# Editing a minibinder against a YHS domain-containing protein

The target is a YHS domain-containing protein: MNMKKITMHVVALLITQISLAQVAPVDENNLAVGGYDVVAYFSGKATKGKAAVSVVHKGATYHFSSKENKAAFRKNPEAYLPQYGGYCAWGVAEKSSKFPVDPETFKVLDGKLYLFFNGPFNGSTFNSLEPWNANEAELLTKADNNWPKIR

The starting design is a 92-residue minibinder: DDLLDILDGAPALKYSFLIQYLENPEASAKDPKIQRLAKQFFGKDISDGKGISKEAARKELAEAKELLEKYKDNEKLADYYEKVEELEKKYQ

Folding the sequences together gives this model.
Amino acid sequence: MNMKKITMHVVALLITQISLAQVAPVDENNLAVGGYDVVAYFSGKATKGKAAVSVVHKGATYHFSSKENKAAFRKNPEAYLPQYGGYCAWGVAEKSSKFPVDPETFKVLDGKLYLFFNGPFNGSTFNSLEPWNANEAELLTKADNNWPKIR
Amino acid sequence: DDLLDILDGAPALKYSFLIQYLENPEASAKDPKIQRLAKQFFGKDISDGKGISKEAARKELAEAKELLEKYKDNEKLADYYEKVEELEKKYQ
Repeated sequence: MNMKKITMHVVALLITQISLAQVAPVDENNLAVGGYDVVAYFSGKATKGKAAVSVVHKGATYHFSSKENKAAFRKNPEAYLPQYGGYCAWGVAEKSSKFPVDPETFKVLDGKLYLFFNGPFNGSTFNSLEPWNANEAELLTKADNNWPKIR
Repeated sequence: DDLLDILDGAPALKYSFLIQYLENPEASAKDPKIQRLAKQFFGKDISDGKGISKEAARKELAEAKELLEKYKDNEKLADYYEKVEELEKKYQ
């Protein structure tokens, strides 16, 4: 059975979409955030960490650019983890979906780290931080409401 | 935007990425951002610069076509369906 059944069930399409399109927040080596230093974001910069400076936390490996950042993470990991499991905040808000992210496209808002899809789309580039910034307060509320439902 | 609005979610990103990638796979395979997305969407490591195999491309195109068939009468998505059909011929 194929396209005819899918065409007839628009609601089932959303369920099928979730199954087909789910993207893991870690790579095949359980490396989080593409190896970017999650502490460094809070200093305003996307910085790639070093494999030699790492912590395993809840099954995921995190790389850090300095021993100081590693120590800060160990002391309070929850303070530095990206919201929404490290999935795109715009995707959670607007599509109730787990989109991959560009580790270079981020925002720290009220002490919390948000990551965003930014990549090829529709023959050009889609940077999801742009529509996020245009309607941030509303989208933040929507993402917070949606995330527990798709976690 | 139209694809995101109608398909709702990650499949729109995946299929748009697939189409754009398969139009120029060798040049695209050298871009680190493309390599990261290929791993995330298809589970494929393309860092060797050769891209995904013809067999993998056929599989992904067949899945995209199956989904897009539901929207074959939608004027805004007809172009995507046609692009997938063209790419299927290229990767036969």

The site consists mostly of target loops, with a hydrophobic surface formed by W90, F99, P100, F117, P120 and F121. The binder covers it with L3 and L4 from its N-terminal loop, L13 and F17 from helix 1, and I34, L37 and F41 from helix 3. Salt bridges join binder D5 to target K95, binder K33 and R36 to target D102, and binder K39 to target E28.

All structures and binding effects described here are computed, not measured. Each trial is compared with the working design, the best one so far.

## Trial 1: K70N

K70N is predicted to be affinity-neutral. Neither lysine nor asparagine at this helix 4 position makes lasting contact with the target, which probably explains why the charge is dispensable. The starting sequence remains the working design.

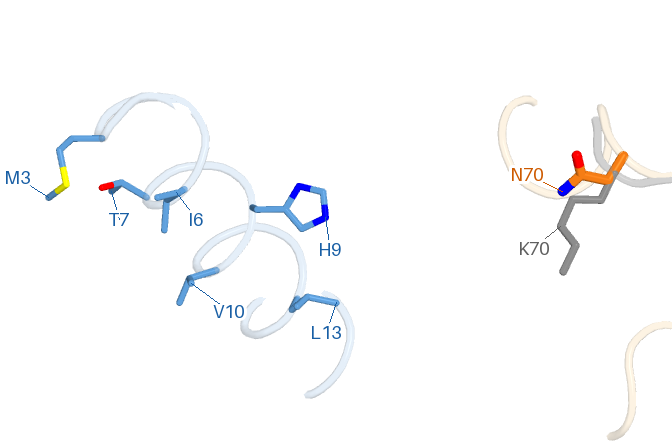
K70N, with the old side chain in gray, the new one in orange, and target residues including I6, H9 and V10 in blue. Here and below, any dashes link polar atoms that lie close in one sampled model; the text goes by what most predictions agree on, which may be fewer bonds.

## Trial 2: A10E+E69I+Y80F

The predicted affinity with A10E+E69I+Y80F roughly equals that of the working design. In helix 1, E10 rests against target F99, which alanine only grazed. Position 80 in helix 5 loses its hydroxyl and its hydrogen bond to target N122, while position 69 stays off the interface. Gains and losses may cancel, or all may be small. The edits are not kept.

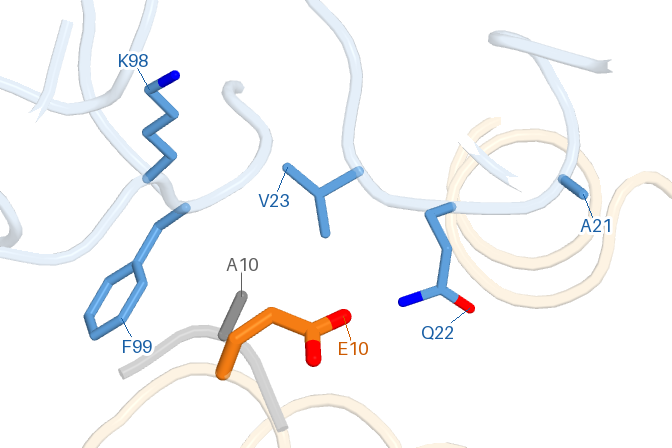
A10E with target A21, Q22, V23, K98 and F99.

## Trial 3: P11I+Q40D

Versus the working design, P11I+Q40D is predicted to be a far weaker binder. Originally, Q40 lies against target V23 and P100, and P11 in helix 1 brushes target A21. The variant cannot be placed reliably, so there are no new contacts to interpret. A carboxylate beside nonpolar residues could be costly, but either edit may be responsible. Both are discarded.

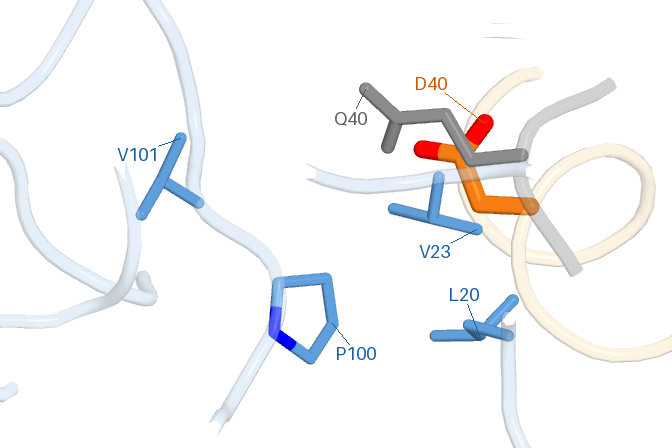
Q40D with target L20, V23, P100 and V101.

## Trial 4: D8E

D8E brings no clear departure from the working design in computed affinity. The loop aspartate only skims target S97, and the longer glutamate finds no steady partner, so little seems at stake in this pose. Binder L4 gains a contact with target K95, but the edit is not retained.

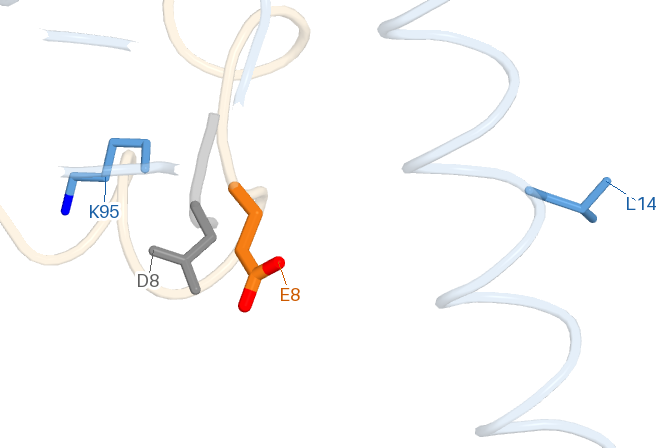
D8E with target L14 and K95.

## Trial 5: L7H+Q20F+Q40A

L7H+Q20F+Q40A is predicted to enhance affinity. In helix 1, F20 gives up glutamine's hydrogen bond to the target G123 backbone but stays against target P120, and aromatic rings generally pair well with proline. A40 keeps target P100 and releases V23, while loop position 7 gains a faint contact with target K95.

The pose shifts, adding a hydrogen bond from binder K33 to target N118 and bringing binder L37 onto target F117. Replacing two polar glutamines may suit this nonpolar surface, though no edit is tested alone. All three enter the working design.

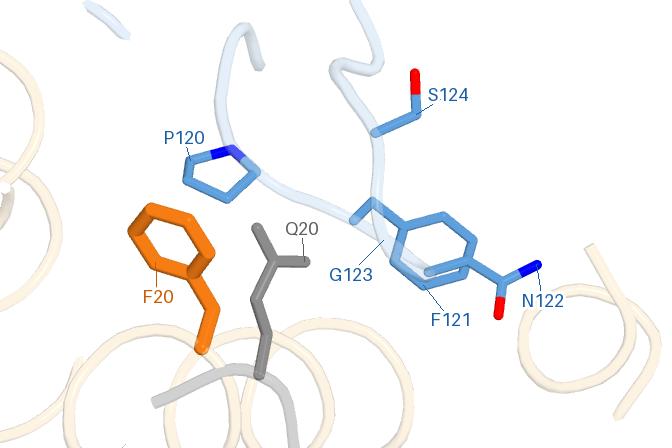
Q20F with target P120, F121, N122, G123 and S124.

## Trial 6: G9M+F20V

The modelled affinity of G9M+F20V trails that of the working design. Where the loop glycine hardly reached target F99, M9 contacts target W90, K95, F99, F121 and F126. The smaller V20 still meets target P120. However, the binder moves, losing its L37 contact with target F117 and its K39 salt bridge to target E28. New contacts at one position need not improve the whole interface, and the pair is dropped.

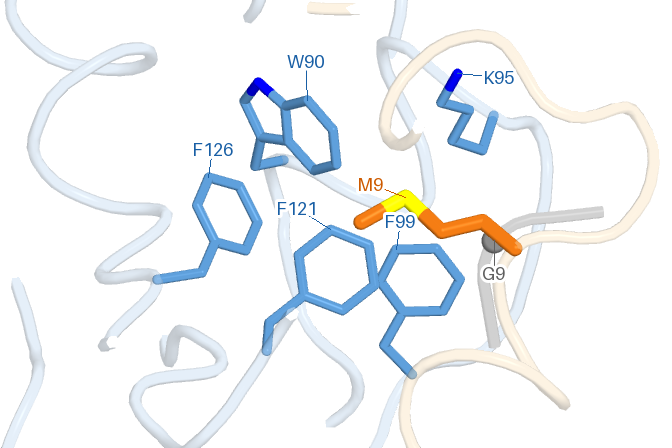
G9M, with the old binder overlaid on the new pose, beside target W90, K95, F99, F121 and F126.

## Trial 7: D1P+D8R+I34F

D1P+D8R+I34F is expected to bind more weakly than the working design. P1 loses aspartate's light contacts with target F121 and N122, R8 gains a backbone hydrogen bond to target S97, and F34 sits on target P120 as isoleucine did. The pose shifts, again separating binder L37 from target F117 and binder K39 from target E28, which may outweigh the gains. None of the edits is kept.

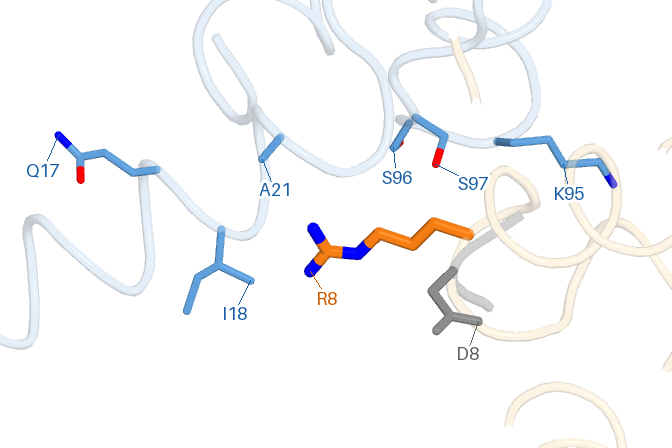
D8R with target residues including K95, S96 and S97.

## Trial 8: L4M+G9I+F41Q

L4M+G9I+F41Q brings a decline in predicted affinity. Binder L4 nestles among target W90, F99, F121 and F126 and makes a backbone hydrogen bond to target K95, whereas M4 holds none of these. Q41 keeps target P100 but loses phenylalanine's contact with F117. I9 reaches target F99 more fully than glycine, apparently too little to replace the lost aromatic packing. The working design stands.

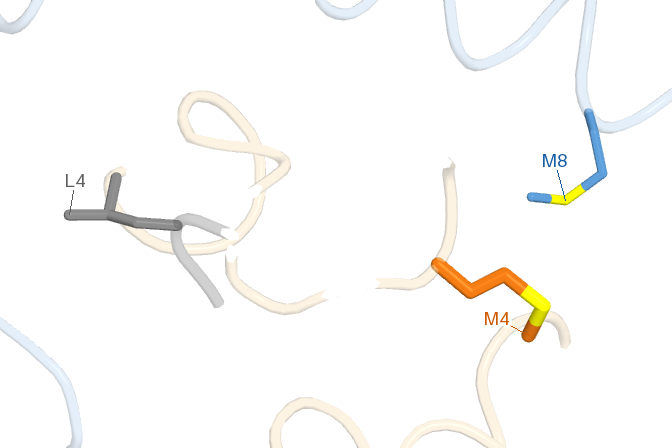
L4M, with the old binder overlaid on the new pose, and target M8.

## Trial 9: D8S+F41V+K44A

D8S+F41V+K44A is predicted to reduce affinity sharply. Binder F41 spans target P100 and F117, while the short valine scarcely reaches P100. S8 loses a marginal contact with target S97, and loop position 44 has no steady partner before or after. Losing the ring is a plausible cause, although the three effects cannot be separated. The edits are set aside.

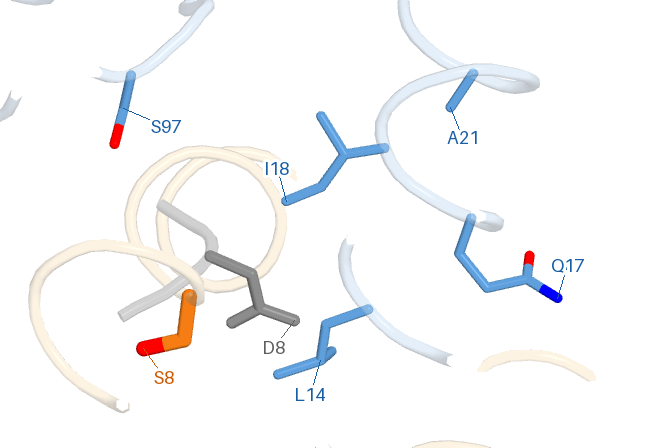
D8S with target L14, Q17, I18, A21 and S97.

## Trial 10: L13F

The computed affinity with L13F about matches that of the working design. Phenylalanine keeps leucine's contacts with target F99, F117 and F121 and adds W90 and F126. In the shifted pose, however, binder L4 leaves target F126 and binder K33 leaves target N118. The larger side chain seems to trade one set of contacts for another, and leucine stays.

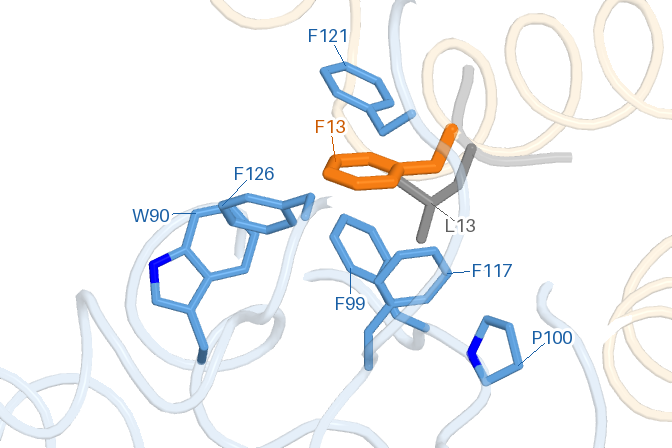
L13F with target W90, F99, P100, F117, F121 and F126.

## Trial 11: F17L+Y80F

Versus the working design, F17L+Y80F is predicted to be the stronger binder. L17 takes over phenylalanine's contact with target P120, and F80 leans on target N122 where tyrosine made a hydrogen bond. The binder resettles, bringing its L3 against target N122 and its D8 against target S97, while losing its A10 contact with target F99 and its K33 hydrogen bonds to target N118.

The benefit may come from this new seating. Y80F gave no net gain in different company in trial 2, and neither edit can be credited alone. Both join the working design.

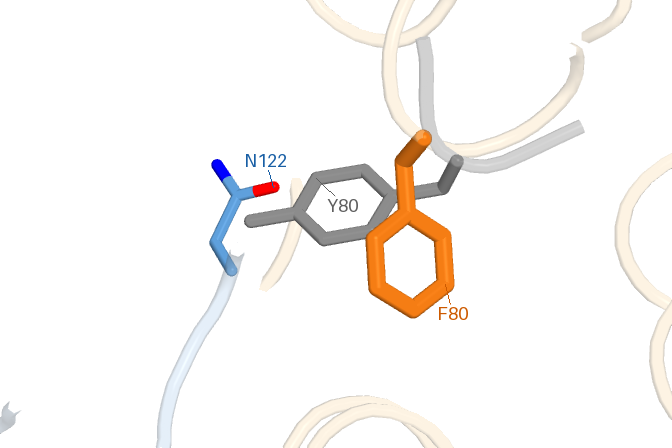
Y80F, with the old binder overlaid on the new pose, beside target N122.

## Trial 12: L13A+F80S

L13A+F80S causes a steep fall in modelled affinity. Binder L13 touches three target rings, F99, F117 and F121, whereas alanine meets only F117 and P100. S80 lets go of target N122, and binder L3 loses target F121 and N122 as the pose changes. New backbone hydrogen bonds from binder H7 and G9 to target S97 apparently cannot make up for the missing hydrophobic bulk. Neither edit is kept.

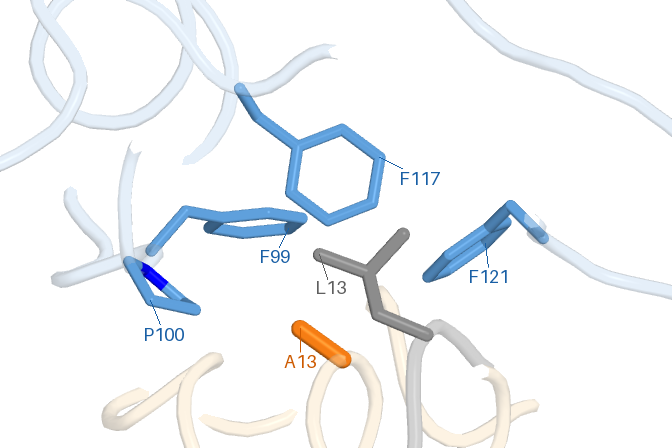
L13A with target F99, P100, F117 and F121.

## Trial 13: A10M

A10M is computed to be affinity-enhancing. Alanine is only just in reach of target S97 and F99, while methionine lies against the F99 ring. A flexible nonpolar chain suits an aromatic face, which likely explains the gain even though binder L4 loses target W90. Glutamate also reached target F99 in trial 2 without a net gain, but it brought a charge and came with other edits. A10M is carried forward.

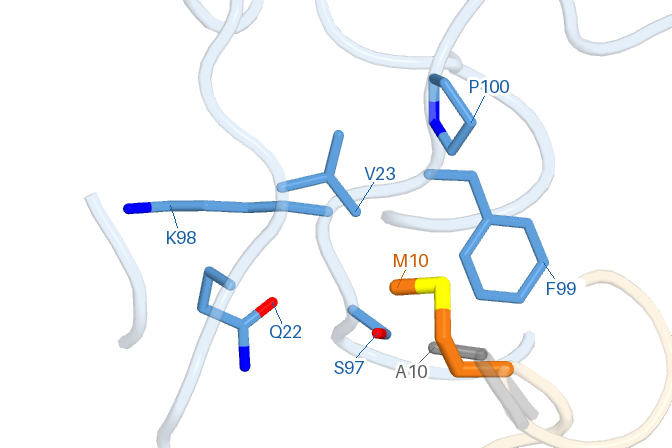
A10M with target residues including S97, K98, F99 and P100.

## Trial 14: F20L+F41Y

The predicted affinity of F20L+F41Y falls far short of the working design's. L20 still contacts target P120, but Y41 keeps only target P100 and loses F117. The pose moves, and binder D8 loses its hydrogen bond to target S97. The added hydroxyl may fit poorly on this nonpolar patch, or the ring at position 20 may be missed. Both phenylalanines stay.

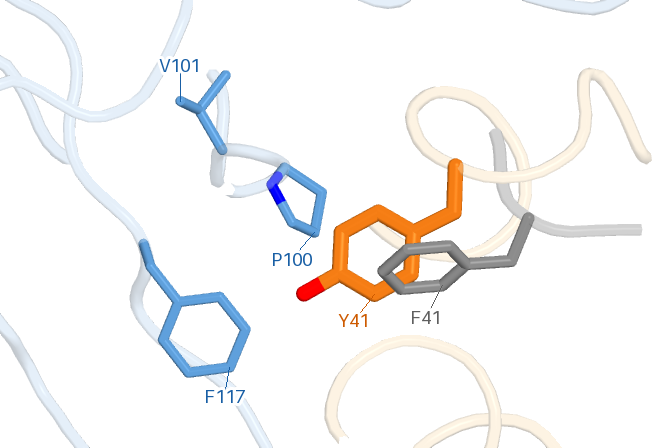
F41Y, with the old binder overlaid on the new pose, beside target P100, V101 and F117.

## Trial 15: L3V

The L3V variant is expected to bind much more weakly than the working design. Leucine contacts target F121 and N122, while valine reaches only F121. Binder F80 also comes away from target N122, suggesting that leucine's extra length supports both contacts with this target loop. L3 is retained.

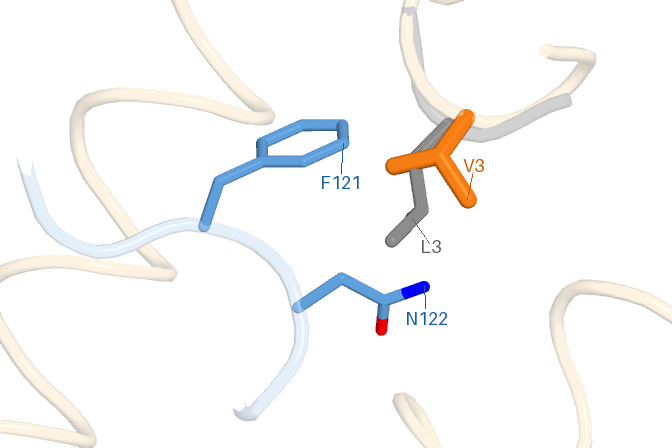
L3V with target F121 and N122.

## Trial 16: D8S

D8S produces a large drop in predicted affinity from the working design. Aspartate now sits against target S97 and hydrogen-bonds to it, whereas serine only brushes target K95, S97 and F99. Losing that bond, and perhaps the negative charge, is the likely cost. D8E was tolerated in trial 4, but it kept the charge and came before this bond formed. D8 stays.

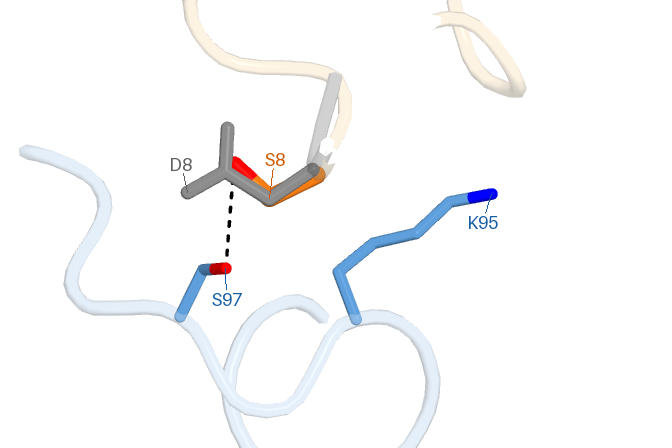
D8S with target K95 and S97.

## The final design

The best design overall comes from trial 13 and carries L7H+A10M+F17L+Q20F+Q40A+Y80F: DDLLDIHDGMPALKYSLLIFYLENPEASAKDPKIQRLAKAFFGKDISDGKGISKEAARKELAEAKELLEKYKDNEKLADFYEKVEELEKKYQ

It is predicted to bind far better than the starting design, and its interface is modelled with confidence.

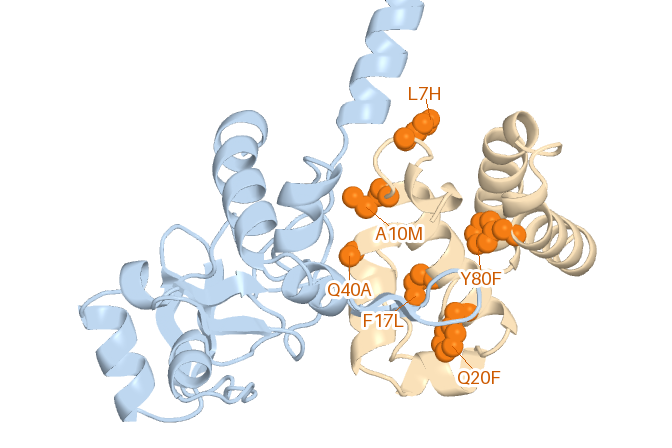
The final complex, with the target in pale blue, the binder in pale orange, and side chains that differ from the start as orange spheres.

## What this target wants from a binder

The predictions favor broad hydrophobic coverage of the target's aromatic rings and prolines. Binder L3, L4, M10 and L13 together cover target F99, F117, F121 and F126. Single edits support leucine over valine at position 3 and methionine over alanine at 10, while phenylalanine at 13 adds no clear benefit. Binder L17, F20 and I34 surround target P120, binder L37, A40 and F41 cover the target's P100 and F117 patch, and binder F80 rests on target N122. The support for these comes from contacts and combined edits.

Among polar contacts, the predictions favor aspartate at binder position 8, hydrogen-bonded to target S97. The final model also keeps salt bridges from binder D5 to target K95 and from binder K33 and R36 to target D102, plus a hydrogen bond from binder S16 to the target N122 backbone, although no trial edits those positions.

The changes most clearly disfavored are L3V and D8S. Every combination that replaces binder L4 or F41, shrinks L13 or puts aspartate at position 40 is also predicted to weaken binding, though other edits may share the blame.